# Substitutions at an antibody interface with an archaeal RelE/StbE-family toxin

## The two proteins and the site

Target, an archaeal addiction module toxin of the RelE/StbE family: MSFDIVLTAESEKFIKKCDKQIRNRIIKSLRKLEKEPESGKPLTSILTGLWSLRIGGYRAIYQIKNSELIVVVIKIGHRKNVY

Starting binder, an antibody Fv given as VH and VL: VH: QVQLQESGPGLVKPSETLSLTCTVSGGSDSGLDILWGWIRQPPGKGLEWIGSIDHSGSTNYNPSLKSRVTISVDTSKNQFSLKMNSMTAADTAVYYCAREISIGFLSLGAQGTSYVDYWGQGTLVTVSS VL: QSALTQPPSVSGAPGQRVAISCTGSSANTGASNYVHWYQQLPRTAPKLLIYGTRHRPSGVPDRFSGSQSGTSASLVITGLQPEDEADYFCQSYDYSTRENVFGTGTKVTVL

Backbone model:
Amino acid sequence: MSFDIVLTAESEKFIKKCDKQIRNRIIKSLRKLEKEPESGKPLTSILTGLWSLRIGGYRAIYQIKNSELIVVVIKIGHRKNVY
Amino acid sequence: QVQLQESGPGLVKPSETLSLTCTVSGGSDSGLDILWGWIRQPPGKGLEWIGSIDHSGSTNYNPSLKSRVTISVDTSKNQFSLKMNSMTAADTAVYYCAREISIGFLSLGAQGTSYVDYWGQGTLVTVSS
Amino acid sequence: QSALTQPPSVSGAPGQRVAISCTGSSANTGASNYVHWYQQLPRTAPKLLIYGTRHRPSGVPDRFSGSQSGTSASLVITGLQPEDEADYFCQSYDYSTRENVFGTGTKVTVL
């Protein structure tokens, strides 16, 4: 089954502030999670239950809600800052 | 579990102002954007959205009601309120408070949407002379 | 504010399939294509049934499903049960006007 990608307001604002080329790259990368939500890396310790997807110099932190078939993109930022 | 409970008078005279309060209890931090809304349903009829308020106090109202509606929030009491001026018999309805979730779905070009994930039990407000 | 169009009523025998349509006009060419669904049992408040066109919140039976094609959304109930007798409302969000728009409502009768 295919998942839908849901953006928090923080993630949406980040994407909207990106220039068009970076925004399209981020969107294209996030859409891969629609069929492969576990293609990122699972996080550990205090972030257990969350996932990370590398997007060039950026990173998306997301949660998979399997029973609802959604992926919630919690935060997007520069790789060194986003966590 | 989020719970919403309406309170206020069940009877309002024509031309007077309706004042309702919703008390929010329970719940969890979803990480999603939350709005607080009011929706009404005349007896035997459909649902009509009245308006919503976000955590910053920014409001959006149904244009047909906007001139006489005010929604406010009191975060210190976990409450939000509805005031509706110039009530008439046509305003007789069950009034629901609601928690709304505002999100964007990426699959349709990141367009925003809003839906109600929790409803209050509703309170009947009758406008009668 | 314009309402989304729903049939006034549909009916089915227990175990059967019923479908409820929800059709918008200008909202389908505008900002939001997602449709949400609410169940309202007699003399109770509405309850979220489907959000984002097809997603079931926890606790909603999988006999309820939603879909969208073109300018119309559909709620399908399979394996119809007597307790499914209720009013069903669709709802969309017009992103350009920031308005919640409800459907006209559909009464489901279980024969």

The prefixes H: and L: mark residues of the binder's heavy and light chains; residues without a prefix belong to the toxin. Numbering runs sequentially along each chain as shown. No measured affinity supports any statement about binding here: structures and outcomes alike are computed predictions.

The site joins strand residues Asp4 to Leu7 and Leu69 to Val72 with neighbouring helices. Nonpolar side chains such as Ile5, Val6, Ile27 and Ile70 lie among charged ones, including Asp4, Glu12, Lys16, Arg31 and Glu68. In the starting model, CDR-H3 covers much of the nonpolar surface. H:Phe105 rests against Asp4 and Val6, while H:Leu106 sits on Ile5, Ile27 and Leu30. The backbones of H:Gly104 and H:Leu106 hydrogen-bond with those of Leu7 and Ile5. In CDR-H1, H:Asp33 hydrogen-bonds to the backbone of Ala9. On the light-chain side, L:Tyr51 and L:His55 reach Glu68 and Ile70, and L:Arg54 forms a salt bridge with Asp4.

## CDR-H3 and the light-chain edge

The first variant carries H:A110F, near the end of CDR-H3. The original alanine makes only marginal contact with Leu7 and Glu12. The substitution is predicted to be harmless, with no clear gain, and the current lead stays as it was. H:Phe110 now covers Leu7, Glu12, Ile15, Lys16 and Ile27, so a broad new contact does not by itself bring a predicted improvement. The contacts do not show what offsets it.

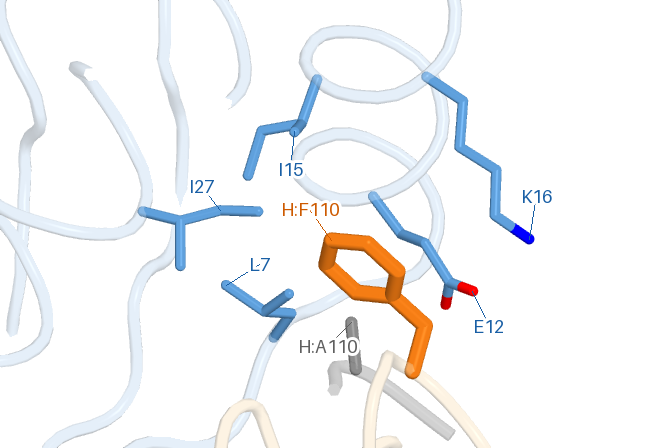
Close-up of H:A110F, with the old side chain in gray, the new one in orange and toxin residues Leu7, Glu12, Ile15, Lys16 and Ile27 in blue. Dashes in these pictures mark polar contacts in a single prediction; the text follows the consensus of the predictions, so the two can differ.

The next variant pairs H:F105L with L:P57R. H:Phe105 lies against Asp4 and Val6, whereas L:Pro57 only grazes Glu68. Together, the substitutions are predicted to destabilize the complex severely, and neither is kept. The model gives no trustworthy placement for the new side chains, so their contacts cannot be read. Losing the aromatic ring may contribute, but the pair does not separate the two effects.

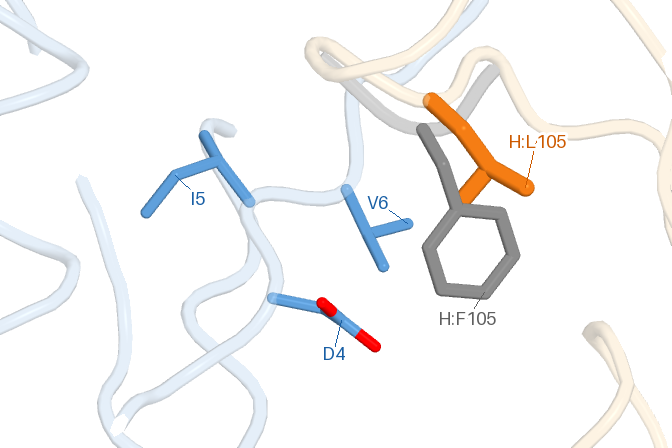
Close-up of H:F105L beside toxin residues Asp4, Ile5 and Val6.

L:Y51T and L:R54Q are then tried together. L:Tyr51 hydrogen-bonds to Glu68 and also lies against Ile70; L:Arg54 hydrogen-bonds to the backbone of Ser2 and forms a salt bridge with Asp4. This variant is predicted to bind far more weakly, leaving the current lead in place. Its interface is not modelled reliably. A likely factor is that glutamine has no charge with which to answer Asp4, although the loss of tyrosine could matter as much.

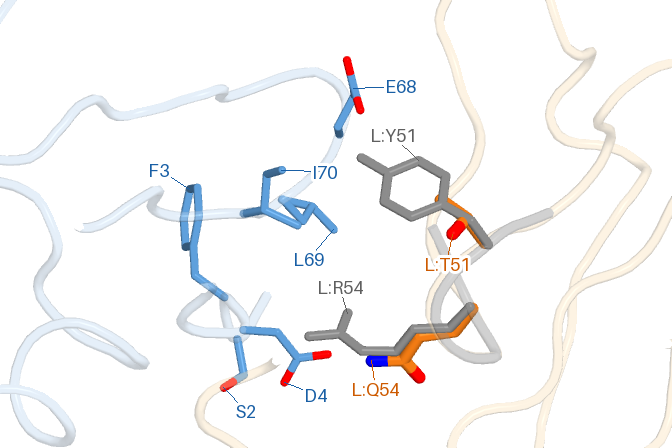
Close-up of L:Y51T and L:R54Q, laid onto the earlier design's pose, with Ser2, Phe3, Asp4, Glu68, Leu69 and Ile70 of the toxin.

H:F105I changes the aromatic residue of CDR-H3 on its own, again starting from contacts with Asp4 and Val6. It is computed to be unfavorable and is not carried forward. H:Ile105 loses both of those contacts and merely brushes Ile5. Isoleucine is smaller and lacks an aromatic ring, which probably leaves this patch less well covered.

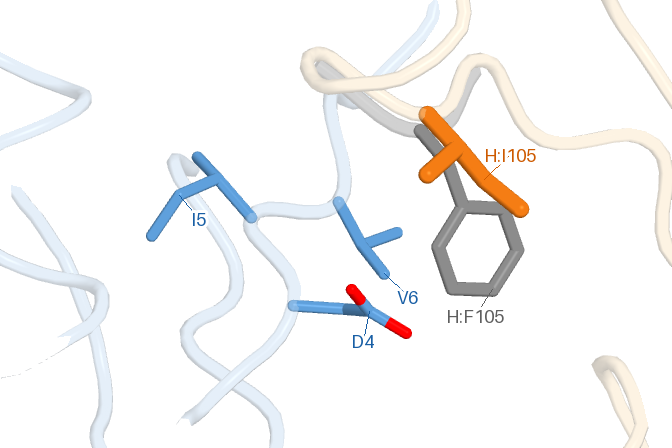
Close-up of H:F105I with toxin residues Asp4, Ile5 and Val6.

In CDR-L3, the variant L:T97S alters a residue with no lasting contact to the toxin. The exchange is predicted to be neutral, and the current lead is unchanged. L:Ser97 makes no lasting contact either. A small polar residue has replaced another away from the interface, which plausibly explains the lack of effect.

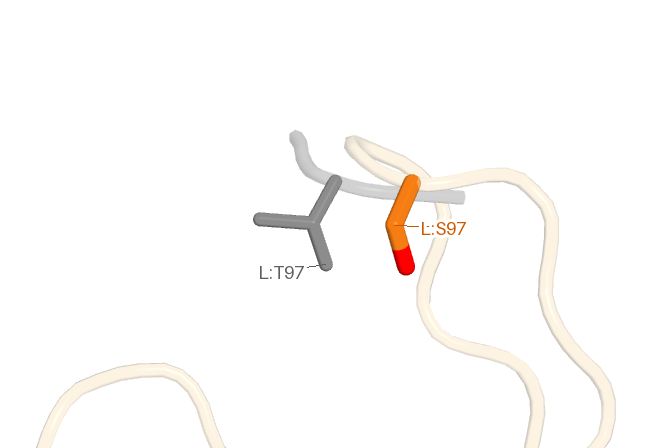
Close-up of L:T97S, where no toxin residue is close enough to be drawn.

## CDR-H1 over the strand edge

H:G31P replaces a CDR-H1 glycine that does little more than graze Thr8. The variant is predicted to bind more tightly and becomes the current lead. H:Pro31 lies against Val72 and Ile74. Glycine has no side chain to offer, so the likely benefit is the added nonpolar surface beside these two aliphatic residues.

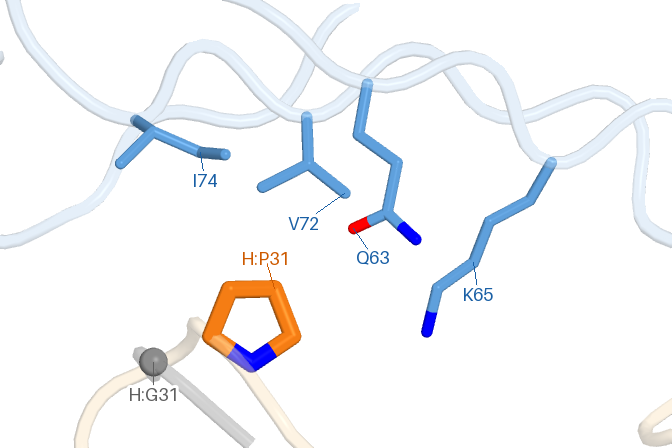
Close-up of H:G31P with toxin residues Gln63, Lys65, Val72 and Ile74.

With H:Pro31 in place, the neighbouring substitution H:L32F is tested. H:Leu32 sits on Val72. The change is predicted to stabilize the complex, so H:Phe32 joins H:Pro31 in the current lead. The phenylalanine touches Val6, Leu7 and Thr8 as well as Val72, and its larger nonpolar side chain is a plausible source of the gain. The loop's other contacts also shift: H:Pro31 leaves Ile74 for Thr8 and pairs through its backbone with Ala9, while H:Asp33 gives up its hydrogen bond to the Ala9 backbone.

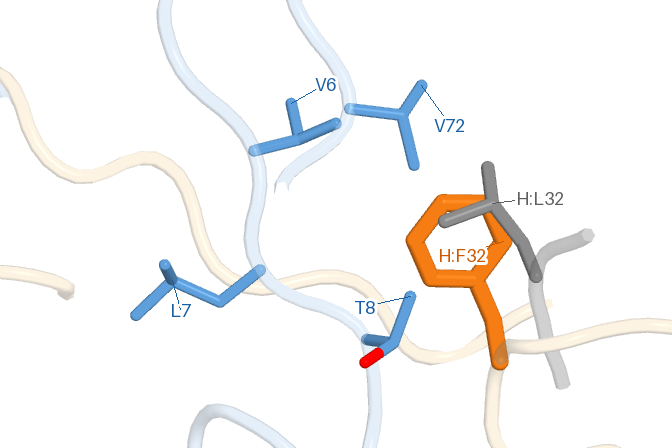
Close-up of H:L32F with toxin residues Val6, Leu7, Thr8 and Val72.

## The CDR-H3 core, CDR-L2 and CDR-H1

The next variant combines H:F105I with H:S107Y. H:Phe105 covers Asp4 and Val6, and the backbone of H:Ser107 hydrogen-bonds to Arg31. The combination is expected to hurt binding, and the current lead stands. H:Ile105 is left with a faint touch on Ile5, and H:Tyr107 with little hold on Arg31. L:Tyr95 gains a hydrogen bond to Lys16, but H:Pro31 loses its contacts with Thr8 and Ala9. The weakness of isoleucine at H:105 matches its earlier result alone; the effect of H:Tyr107 remains unresolved.

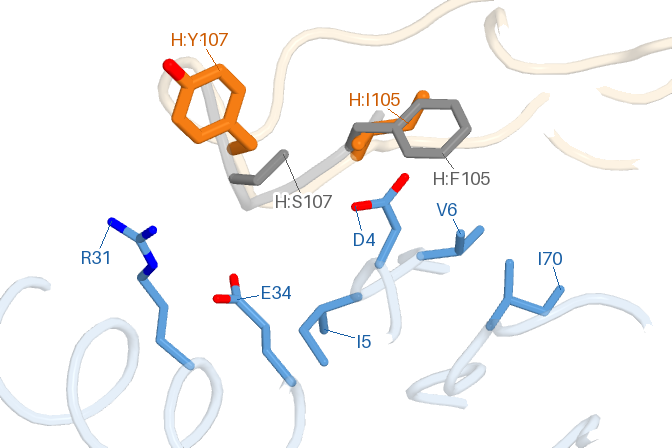
Close-up of H:F105I and H:S107Y with Asp4, Ile5, Val6, Arg31, Glu34 and Ile70 of the toxin.

H:L106R places a charged side chain at the centre of CDR-H3. H:Leu106 covers Ile5, Ile27, Leu30 and Arg31, and its backbone pairs with that of Ile5. The variant is predicted to bind much more weakly and is dropped. No dependable pose emerges for H:Arg106. Bringing a positive charge to a largely nonpolar patch that also contains Arg31 is the probable problem.

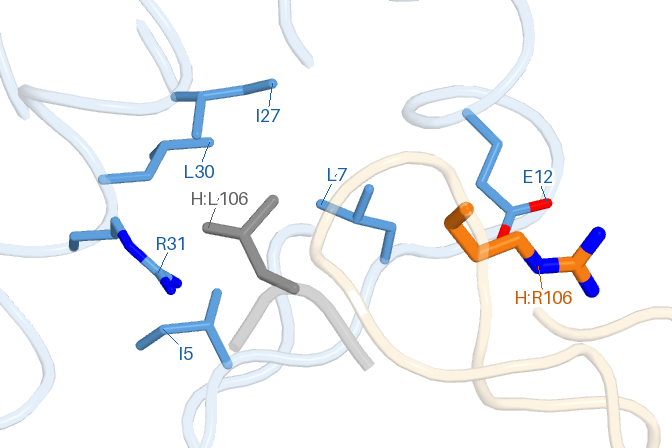
Close-up of H:L106R, laid onto the earlier design's pose, with Ile5, Leu7, Glu12, Ile27, Leu30 and Arg31 of the toxin.

In CDR-L2, L:H55K replaces a histidine that hydrogen-bonds to Asp4 and to the backbone of Glu68 while lying against Leu69 and Ile70. The substitution is computed to be strongly unfavorable, and L:His55 is retained. This is surprising from the contacts alone: L:Lys55 forms a salt bridge with Asp4 and hydrogen-bonds to the backbones of Glu68 and Leu69. Elsewhere, L:Arg54 loses its hydrogen bond to the Ser2 backbone and H:Pro31 its contacts with Thr8 and Ala9. These losses may contribute, but they do not clearly account for so large a drop.

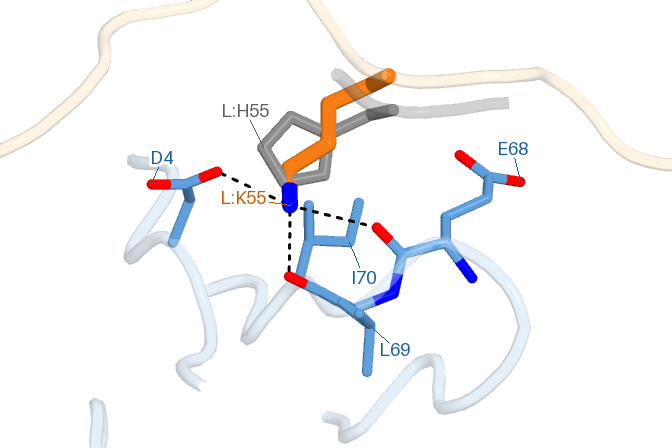
Close-up of L:H55K with toxin residues Asp4, Glu68, Leu69 and Ile70.

H:D33E lengthens an acidic side chain in CDR-H1. In the current lead, H:Asp33 has only a slight contact with Ala9. The variant is predicted to be harmless but no better, so aspartate remains. H:Glu33 makes no lasting contact. Charge is preserved and little contact was there to lose, which fits the flat result.

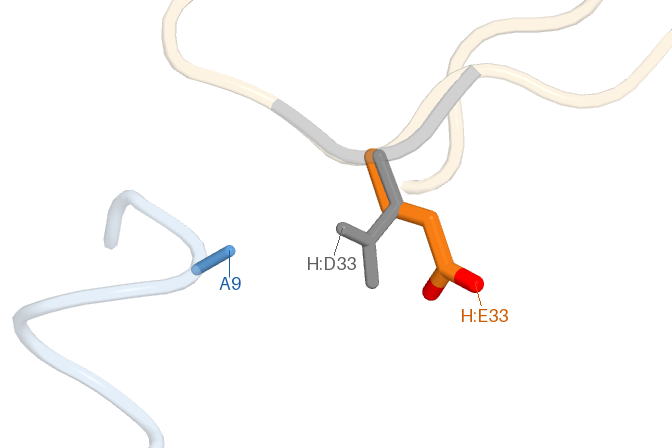
Close-up of H:D33E beside toxin residue Ala9.

H:L106P returns to the central CDR-H3 leucine, with its backbone pairing to Ile5 and its side chain against Ile5, Ile27, Leu30 and Arg31. The substitution is predicted to be severely harmful and is rejected. H:Pro106 still touches Ile5 and Ile27, and adds Leu7, but the backbone hydrogen bond disappears. Proline's limited capacity for backbone hydrogen bonding is a plausible reason. H:Phe105 also loses contact with Asp4.

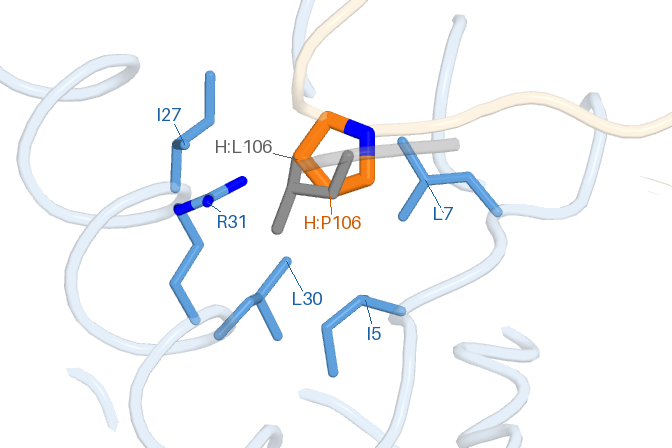
Close-up of H:L106P with toxin residues Ile5, Leu7, Ile27, Leu30 and Arg31.

L:Y51L tests the light-chain tyrosine alone. In the current lead, L:Tyr51 both hydrogen-bonds to Glu68 and lies against it. The variant is predicted to bind more weakly, so the tyrosine is kept. L:Leu51 has no lasting contact with the toxin. Leucine cannot replace the hydrogen bond to Glu68, a likely part of the penalty.

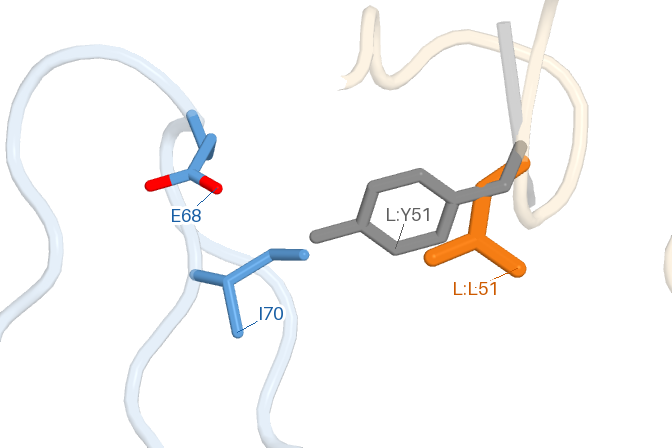
Close-up of L:Y51L with toxin residues Glu68 and Ile70.

## The CDR-H3 flanks and centre

H:G104I and H:A110F are introduced together. H:Gly104 pairs through its backbone with Leu7, while H:Ala110 makes no lasting contact in the current lead. The pair is computed to be favorable, and both substitutions are carried forward. H:Ile104 keeps the backbone bond and adds side-chain contact with Leu7 and Glu12; H:Phe110 covers Leu7, Glu12, Ile15, Lys16 and Ile27. Added nonpolar surface probably helps, even though H:Pro31 loses its contacts with Thr8 and Ala9. H:A110F was neutral alone in the starting design, but H:G104I is never tested alone, so the credit cannot be divided.

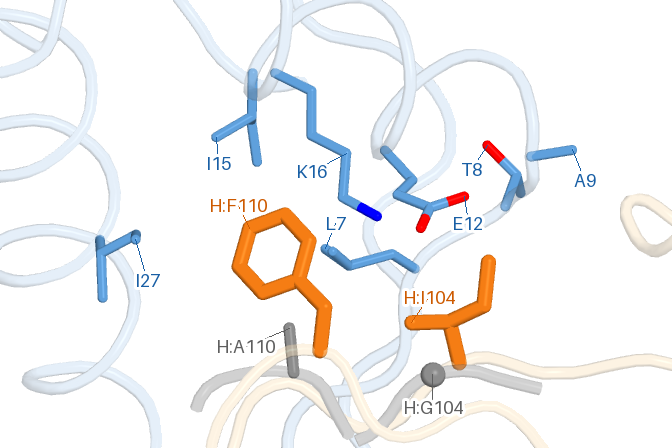
Close-up of H:G104I and H:A110F with Leu7, Thr8, Ala9, Glu12, Ile15, Lys16 and Ile27 of the toxin.

The next variant joins H:L108P in CDR-H3 to L:Y34V in CDR-L1. Neither original residue has a lasting contact with the toxin. Together they are predicted to be helpful, and both enter the current lead. The new residues do not touch the toxin either. H:Ser107 gains a hydrogen bond to Arg31, while H:Leu106 loses contact with Leu30. These modest shifts do not firmly explain the gain, nor do they show which substitution matters.

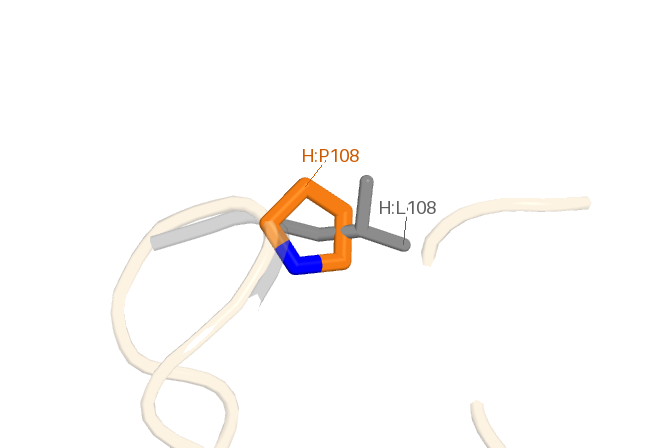
Close-up of H:L108P, where no toxin residue is close enough to be drawn.

Finally, H:L106I makes a conservative change at the CDR-H3 centre. H:Leu106 now lies against Ile5, Leu7 and Ile27, with its backbone still paired to Ile5. The variant is predicted to be neutral, and leucine stays. H:Ile106 preserves the backbone bond and the contacts with Ile5 and Leu7, but not Ile27. Similar size and nonpolar character probably explain the tolerance.

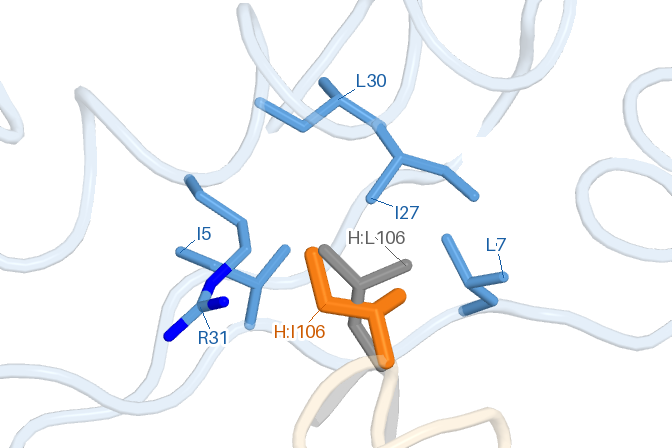
Close-up of H:L106I with toxin residues Ile5, Leu7, Ile27, Leu30 and Arg31.

The overall best design therefore carries H:G31P, H:L32F, H:G104I, H:L108P, H:A110F and L:Y34V, and is predicted to bind much more tightly than the starting binder.

Final binder, VH and VL: VH: QVQLQESGPGLVKPSETLSLTCTVSGGSDSPFDILWGWIRQPPGKGLEWIGSIDHSGSTNYNPSLKSRVTISVDTSKNQFSLKMNSMTAADTAVYYCAREISIIFLSPGFQGTSYVDYWGQGTLVTVSS VL: QSALTQPPSVSGAPGQRVAISCTGSSANTGASNVVHWYQQLPRTAPKLLIYGTRHRPSGVPDRFSGSQSGTSASLVITGLQPEDEADYFCQSYDYSTRENVFGTGTKVTVL

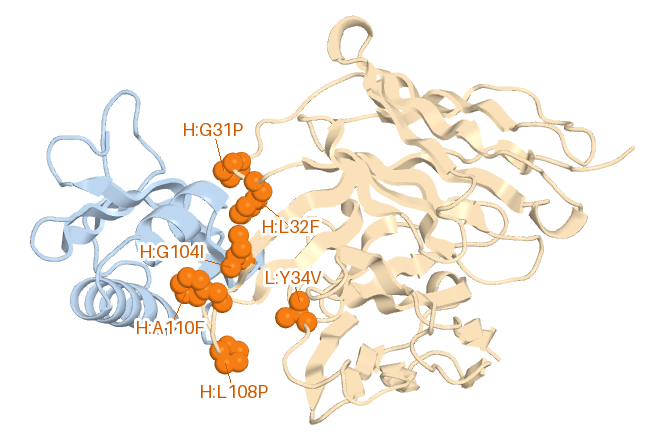
The whole final complex, with the toxin in pale blue, the binder in pale orange and the side chains that differ from the start as orange spheres.

## What this toxin wants from a binder

The predictions favor a nonpolar CDR-H3 centre supported by backbone pairing. At H:106, leucine or isoleucine suits the patch around Ile5 and Leu7, while arginine and proline are best avoided. H:105 calls for phenylalanine against Asp4 and Val6: isoleucine is predicted to be worse, and leucine fares badly in a pair that leaves its own effect uncertain. Isoleucine at H:104 with phenylalanine at H:110 is a favorable combination, though phenylalanine alone gave no clear gain in the starting design.

In CDR-H1, proline at H:31 followed by phenylalanine at H:32 is favored beside the strand edge around Val72. H:33 tolerates either acidic residue.

On the light chain, the predictions support tyrosine at L:51, where it can hydrogen-bond to Glu68, and histidine at L:55. Lysine at L:55 is disfavored despite its salt bridge with Asp4, a reminder that an added charge contact need not improve predicted binding. Arginine at L:54 suits Asp4 on charge grounds, but its importance is never isolated. The joint benefit of H:L108P and L:Y34V, away from direct contact, remains useful but unexplained.